Mutations in an antibody Fv directed at a Microcystis protein

The starting design is an antibody Fv that rests mainly through its VH loops on a Microcystis protein annotated as "Similarity", possibly represented here by a single domain.

Target sequence: MKKINFILSIFFLSQLGFSLPVKAQSRCQATINSIVNEIESKGVKKVIVEKGTVTNQGNPTNRKDELMLLLSSYLDNTGTSGDQRSGWIVSNIMASRVLMKSYADRIVSNCQDIAVVAFVAGGSDWRIEFAIQSDGKTQERTECIQPDDPLTPNWNQMSSCH

Starting design: VH: EVQLVQSGAEVKKPGESLKISCKGSGYTFRYRSNGWVRQMPGKGLEWMGMIFRLDSVKRYSPSFQGQVTISADKSITTAYLQWSSLKASDTAMYYCARSGQYDMAGALVPWGQGTLVTVSS VL: DIVMTQTPLSSPVTLGQPASISCRSSQSPFPPPPPSFLSWLQQRPGQPPRLLIYKISKRFSGVPDRFSGSGAGTDFTLKISRVEAEDVGVYYCMQGFGNLLTFGGGTKVEIK

The two are predicted to dock like this:
């Protein structure tokens, strides 16, 4: 019976002006900042971080958030700033599955609201997603929904690729 | 089924402005990048530029930088290509196409039916 | 900018015979180990282009298995194992690198 957890969520939050514990929020943000700094130190021009809400079916947790890290490969709109190298660096980092999984696992370990970590190569539609599993680790999504599938993907599926 | 429907053919005079459109139909996608491709009569395909939904980045081919404006509405269901002052050399077929995502990123699918633009004195 | 060079410019083919189209990039469009963004398009007469192959060798949905793609580094090939009348048209290779897209010049396949 989960009555105590439900009641504590509602009344505990309202009575104490509850937000997430300051320590947990600090650890999560510090982890995100550290990973952003690691990626930027490899030569990525900028990492943009955004939060969203998970929508796939079959979430094995009660976590609701997605964290997206966009790795920017450009300095400006002219294309004359010589950023083929930055694009090359972004591509190498995105393709390093072991490294990307390690970042995703660190994020979900230190960020209790995050169920999915997404990485995007900026100025492109290349996106990879790592979804938390029941064991608390993440797994890369590798299958898009097909034209005949339900529009809402299962937990380990990506949305439509085309 | 996802389809791209472009606005109709245009007959214009040099110096006039023009804005053509490309509207996506079908179910909603979170990341809808739209590109424009020119095909001059009897010639090959030329990439003009692209707008990426997620970060609103616009990328233009060097040949088209400053010559046209690529844009999209807030919902990113309709993309636009516009000229402030048309030239006779802008006479061509203009296609819109959408980039795939995930492992299909950079592949252009689907394509619109094309918009023929004729610019003559 | 990356230049995509296609050969031949024209490929007249007898029905039922194979056709082979080459595409070469002026530099590697994909530094190792990133995924390749090399694709092939078909444009039939009077029609918009359509996607045939993406990621060098993956056939798009609905594309007949007589179409195959291959290649590595800077050299890529599209093959049609047995040309049919409906295969007449212009074929383009295309690549994305650094968020820029580049077409090859096209190869016209025609029945002789």
């Amino acid at each position: 019976m989960k009555k105590i957890n439900f009641i504590l969520s509602i009344f505990f939050l309202s009575q104490l002006g509850f937000s997430l514990p300051v320590k947990a929020q600090s650890r999560c943000q510090a982890t995100i900042n550290s990973i952003v700094n690691e990626i930027e130190s490899k030569g990525v021009k900028k990492v943009i971080v955004e939060k969203g809400t998970v929508t796939n079916q079959g979430n094995p947790t009660n976590r609701k958030d997605e964290l997206m890290l966009l790795l920017s490969s450009y300095l400006d709109n002219t294309g004359t700033s010589g950023d083929q190298r930055s694009g090359w660096i972004v591509s190498n980092i995105m393709a390093s599955r072991v490294l990307m999984k390690s970042y995703a696992d660190r994020i979900v370990s230190n960020c209790q609201d995050i169920a999915v970590v997404a990485f995007v190569a900026g100025g492109s539609d290349w996106r990879i997603e790592f979804a938390i599993q029941s064991d608390g680790k993440t797994q890369e999504r590798t299958e898009c929904i097909q034209p005949d599938d339900p529009l809402t993907p299962n937990w380990n599926q990506m949305s439509s690729c085309h | 089924e996802v389809q791209l429907v472009q606005s109709g053919a245009e007959v214009k005079k040099p110096g006039e402005s023009l804005k053509i459109s490309c509207k996506g139909s079908g179910y909603t996608f979170r990341y809808r990048s739209n590109g424009w491709v020119r095909q001059m009569p009897g010639k090959g395909l030329e990439w003009m530029g692209m707008i990426f939904r997620l970060d609103s980045v616009k990328r233009y081919s060097p040949s088209f930088q400053g010559q046209v404006t690529i844009s999209a509405d807030k919902s990113i269901t309709t993309a636009y290509l516009q000229w402030s002052s048309l030239k006779a050399s802008d006479t061509a077929m203009y296609y819109c196409a959408r980039s795939g995502q995930y492992d299909m990123a950079g592949a252009l699918v689907p394509w619109g039916q094309g918009t023929l633009v004729t610019v003559s004195s | 900018d990356i230049v995509m060079t296609q050969t031949p410019l024209s490929s007249p083919v007898t029905l039922g015979q194979p056709a082979s189209i080459s595409c070469r990039s002026s530099q590697s469009p994909f530094p190792p180990p990133p995924p390749s963004f090399l694709s092939w398009l078909q444009q039939r007469p009077g029609q918009p282009p359509r996607l045939l192959i993406y990621k060098i060798s993956k056939r798009f949905s609905g594309v007949p298995d007589r179409f195959s793609g291959s290649g590595a580094g800077t050299d890529f090939t599209l093959k049609i194992s047995r040309v049919e009348a409906e295969d007449v048209g212009v074929y383009y290779c295309m690549q994305g690198f650094g968020n820029l897209l580049t077409f090859g010049g096209g190869t016209k396949v025609e029945i002789k």

Numbering is sequential along each chain. Binder residues are marked VH or VL, and unmarked residues belong to the target. In CDR-H3, VH Tyr102 pairs its backbone with Asp125, lies against Arg127, Met158 and Cys161, and hydrogen-bonds to Glu129 and Ser159. VH Ser33 and VH Ser99 also bond to Asp125. In CDR-H2, VH Leu54 covers a hydrophobic patch of Met68, Leu70 and Val120, while VL prolines in CDR-L1 meet Trp88, Ala95 and Trp126. All structures and binding effects are computed rather than measured, and may be mistaken.

Step 1, VH Y31F with VL P34L, is predicted to be tolerated, and the starting design remains the reference. Either ring at VH 31 in CDR-H1 only grazes Asp125, suggesting that the hydroxyl matters little in this pose. The VL leucine settles against the helical Ser91 and Ala95, without net benefit.

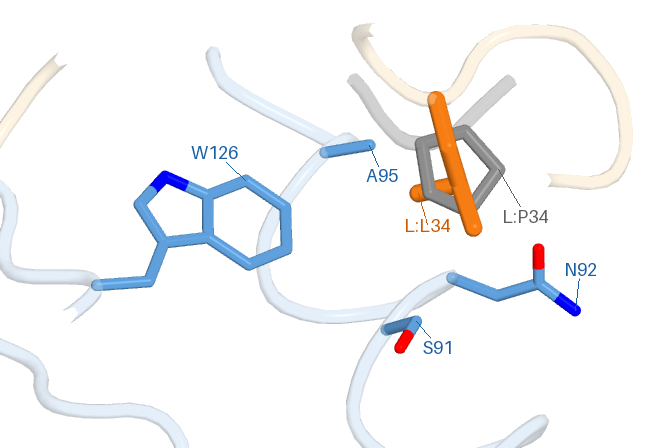
VL P34L beside Ser91, Asn92, Ala95 and Trp126, with the old side chain gray, the new one orange and target residues blue. In every panel, a dashed line is a polar contact in that particular model; only those that persist from model to model count as bonds in the text.

Step 2 combines VH Y102M and VL P31L and scores far below the reference. No reliable pose emerges. Methionine lacks the ring and hydroxyl that suit the site around Arg127 and Glu129, a plausible cause, although the VL proline against Trp88 is also replaced.

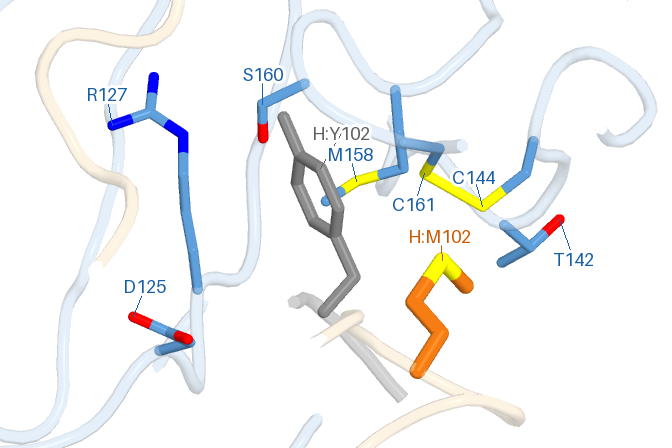
VH Y102M with Asp125, Arg127, Met158 and Cys161.

In step 3, VH V57F, VH K58I and VL K58D are predicted to be severely damaging. The Fv cannot be placed with confidence. Neither lysine had much contact with the target, so suspicion falls on VH 57, where phenylalanine may be too large for the valine's place against Tyr74 and Gly123.

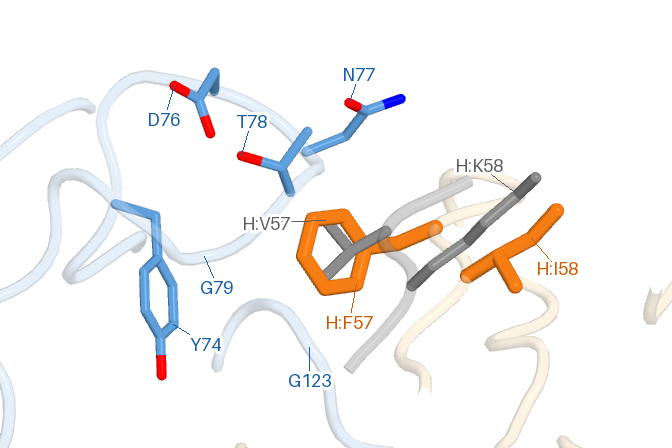
VH V57F and VH K58I near Tyr74, Asn77 and Gly123.

With VH S99N and VH A105Y, step 4 scores level with the reference and is not retained. Asparagine preserves the serine's hydrogen bond to Asp125, whereas tyrosine gives up the alanine's contact with Asp125 and Trp126. The pose shifts, and a new bond from the VH Ser33 backbone to Asp125 may partly compensate.

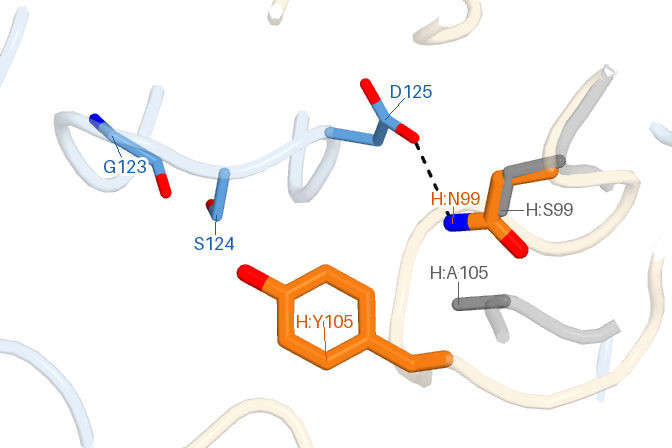
VH A105Y and VH S99N near Gly123, Ser124 and Asp125, with the old binder laid onto the new pose.

Step 5 pairs VH Y102Q with VH A105Y and gives a poorer predicted binder. Glutamine still touches Met158 and Cys161 but loses the bonds to Asp125, Glu129 and Ser159. VH Tyr105 now engages Asp125, Trp126 and the Arg127 backbone. Since that mutation is tolerated in step 4, losing VH Tyr102 is the likelier cause.

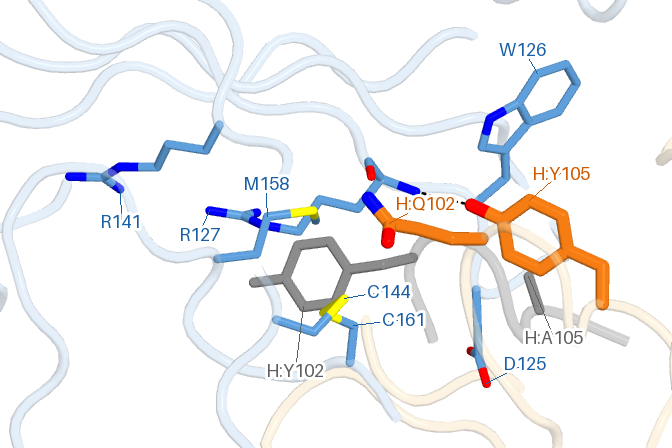
VH Y102Q and VH A105Y with Asp125, Trp126, Arg127 and Met158.

The calculation strongly disfavors step 6, VH V57I with VH S99M, and finds no dependable pose. Isoleucine adds bulk beside Tyr74, and methionine replaces a small hydrogen-bonding partner of Asp125 with a long nonpolar chain. Either could crowd the interface.

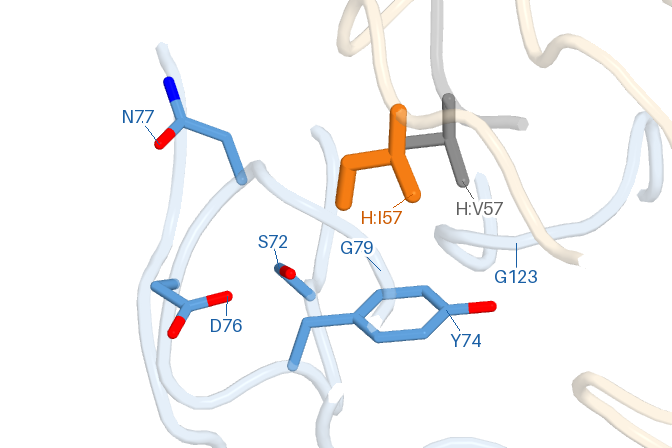
VH V57I near Ser72, Tyr74 and Gly123.

Step 7 introduces VH R32Y, VH F52Y and VH Q101G, which together are predicted to be advantageous and define the new reference. VH Tyr32 hydrogen-bonds to the Ser160 backbone, where arginine had no lasting contact, and VH Tyr52 keeps its predecessor's place against Gly123 and Ser124. Glycine surrenders the glutamine's bonds to Ser160 and Cys161 but may let CDR-H1 approach. In the shifted pose, VH Arg30 forms a salt bridge with Glu50 and VH Tyr31 meets Ser160, although some CDR-H2 packing is lost. No single mutation can be credited.

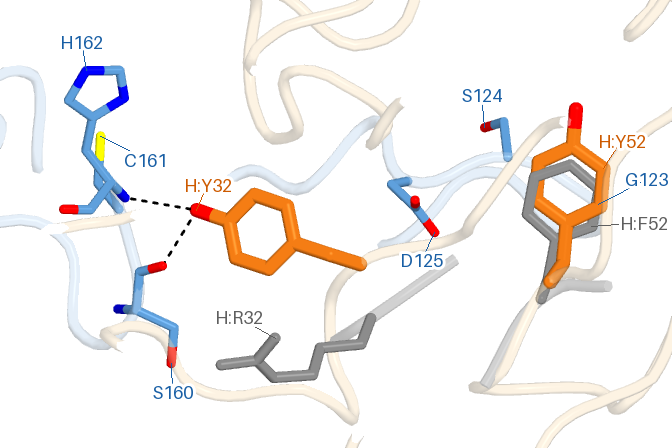
VH F52Y and VH R32Y with Gly123, Ser124, Ser160 and Cys161.

Step 8, VH T28N with VH G101T, yields a much poorer predicted binder. VH 28 only brushes Ser160 in either form. Threonine gains packing and a hydrogen bond to the Asp125 backbone, yet VH Tyr32 loses its bond to Ser160. A side chain at VH 101 may disturb the arrangement that glycine permits.

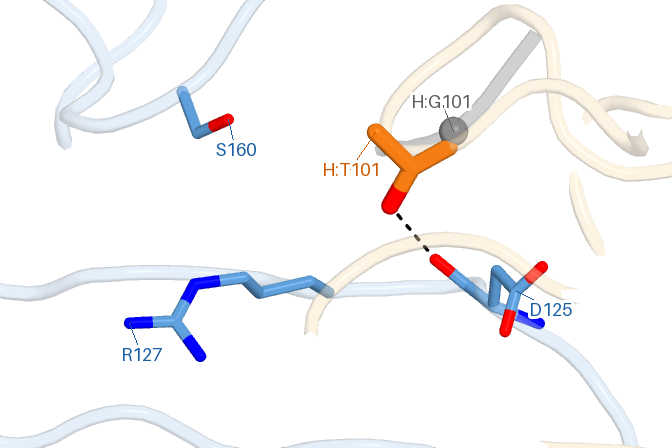
VH G101T with Asp125, Arg127 and Ser160.

In step 9, VH Y102R and VL P35F score far below the reference. Arginine keeps contact with Met158 but trades the rest of the tyrosine's network for a salt bridge with Glu140 and a bond to the Arg141 backbone. The VL phenylalanine reaches Ser124 as well as Trp126. The pose moves and VH Arg30 parts from Glu50, so the new contacts apparently fail to repay the losses.

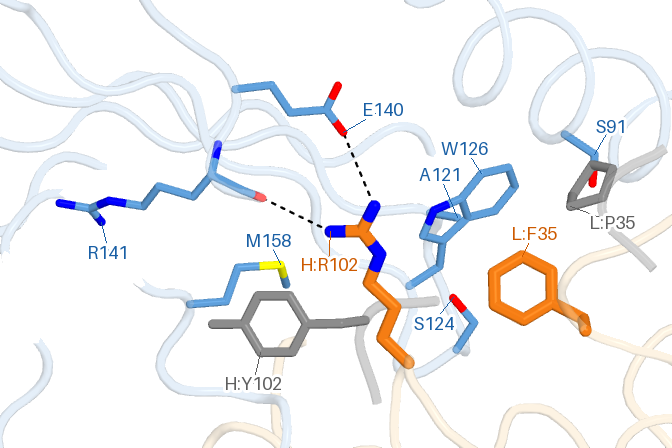
VH Y102R and VL P35F with Ser124, Trp126, Glu140 and Arg141.

VH S33N and VH Y102D, in step 10, are predicted to be highly damaging. No trustworthy pose results. Both original residues bond to Asp125, and an aspartate at VH 102 could be repelled by the acidic Asp125 and Glu129.

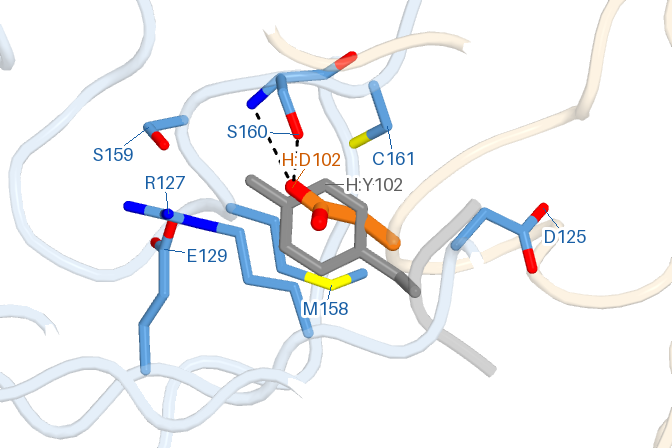
VH Y102D with Asp125, Arg127, Glu129 and Ser159.

Step 11, VH G101H with VL N99S, is strongly disfavored by the calculation. Histidine reaches Met158 and Ser160, but the pose shifts and VH Tyr102 loses its backbone pairing with Asp125 and its contact with Arg127. Bulk at VH 101 again seems costly, though the shorter serine in CDR-L3 also draws back from Gly123.

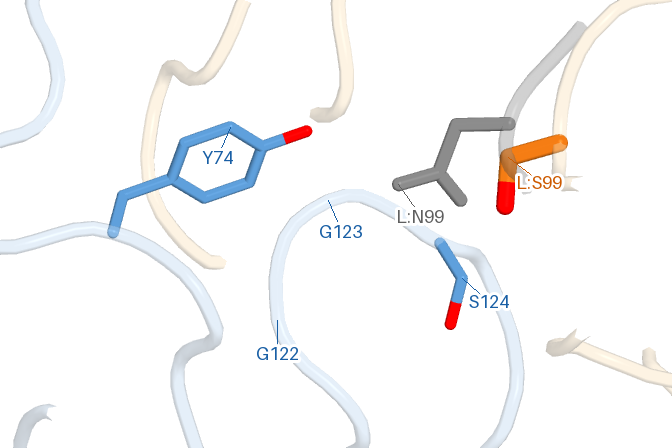
VL N99S near Tyr74, Gly122, Gly123 and Ser124.

A much poorer predicted binder comes from step 12, which combines VH D55E, VH Y102R and VL F97Y. Its placement is uncertain. The mutations put at risk the VH Asp55 bond to the Gly123 backbone, the VH Tyr102 network and the VL Phe97 contact with Trp88. The arginine, shared with step 9, is a reasonable suspect.

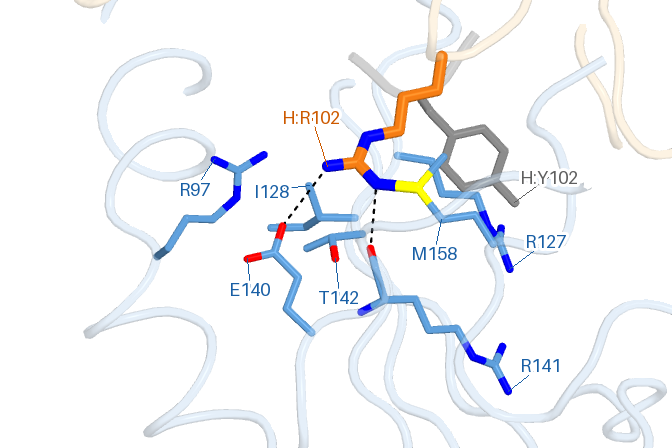
VH Y102R with Arg127, Glu140, Arg141 and Met158.

Step 13 makes VH G26S, VH Y31S and VL P32Y and scores below the reference. VH Ser31 cannot span Arg127 and Ser160 as the ring did, and neighboring CDR-H1 bonds to Ser160 and Asp125 disappear, as does a faint contact between VH 26 and His162. These losses seem to outweigh the new contact of VL Tyr32 with Trp88.

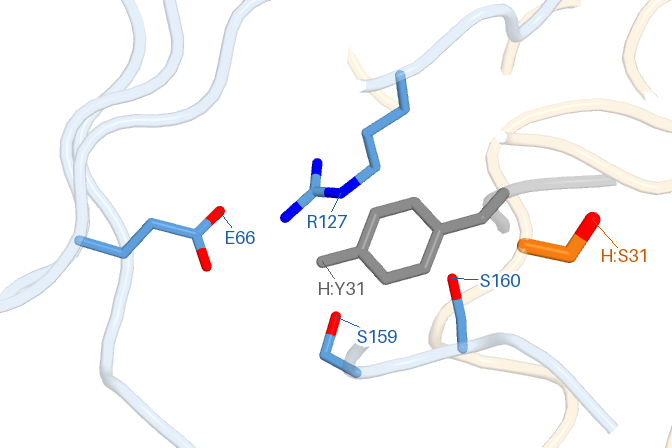
VH Y31S with Glu66, Arg127, Ser159 and Ser160.

In step 14, VH S99G and VL G98F are favored by the calculation and join the reference. Their own contacts do not explain this: glycine forfeits a hydrogen bond to Asp125, and the CDR-L3 phenylalanine only skims Trp88. The benefit may be indirect, since VH Leu54 regains Leu70, VH Val57 regains Gly123 and VH Arg98 again bonds to the His162 backbone.

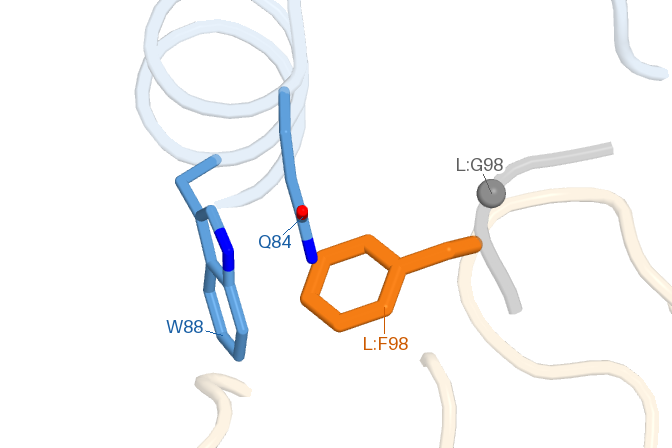
VL G98F beside Gln84 and Trp88.

Step 15, comprising VH D103G, VH M104G and VL P35F, is predicted to be damaging. None of the replaced residues holds a stable contact in the reference, and the replacements add only glancing ones. Consecutive glycines may loosen CDR-H3, as the pose shifts and adjacent VH Tyr102 loses its backbone pairing with Asp125.

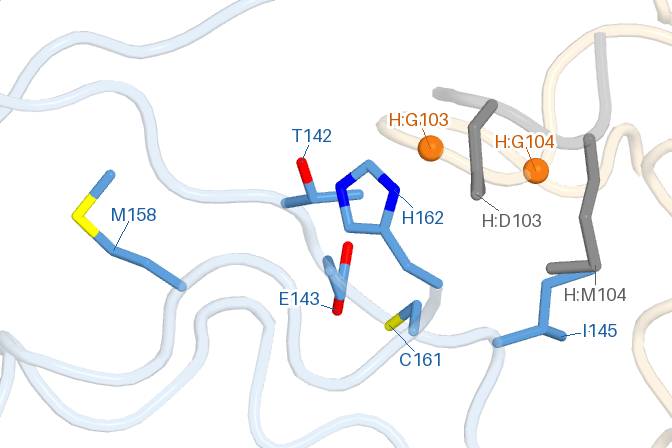
VH D103G and VH M104G near Thr142, Glu143 and Ile145.

The best design is that of step 14, a far better predicted binder than the start, with a confidently modelled interface. It carries VH R32Y, VH F52Y, VH S99G, VH Q101G and VL G98F.

Final design: VH: EVQLVQSGAEVKKPGESLKISCKGSGYTFRYYSNGWVRQMPGKGLEWMGMIYRLDSVKRYSPSFQGQVTISADKSITTAYLQWSSLKASDTAMYYCARGGGYDMAGALVPWGQGTLVTVSS VL: DIVMTQTPLSSPVTLGQPASISCRSSQSPFPPPPPSFLSWLQQRPGQPPRLLIYKISKRFSGVPDRFSGSGAGTDFTLKISRVEAEDVGVYYCMQGFFNLLTFGGGTKVEIK

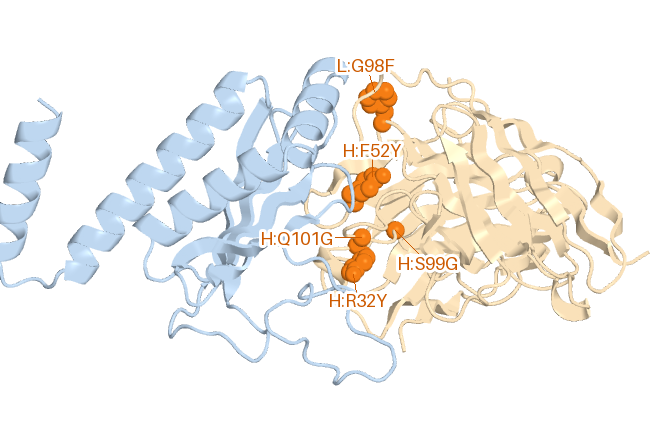
The whole final complex, with the target pale blue, the binder pale orange and side chains that differ from the start as orange spheres.

The predictions favor a binder anchored by tyrosine at VH 102, combining aromatic packing against Arg127 and Met158 with hydrogen bonds to Asp125, Glu129 and Ser159. Around it they favor glycines at VH 99 and VH 101, tyrosines at VH 31 and VH 32 facing Ser160, serine at VH 33 for Asp125, and a positive charge at VH 30 for Glu50. The favored interface also keeps aliphatic side chains at VH 54 on the Met68 patch and VH 57 beside Tyr74, an aromatic ring at VH 52 over Gly123 and Ser124, and nonpolar rings at VL 31 and VL 97 against Trp88.

Because mutations always come in groups, individual preferences remain inferences. The calculation disfavors designs that replace VH Tyr102, enlarge VH Val57 or VH Gly101, shrink VH Tyr31 to serine, or put glycines at VH 103 and VH 104. New contacts are not predicted to help when they come at the expense of the network around Asp125 and Ser160.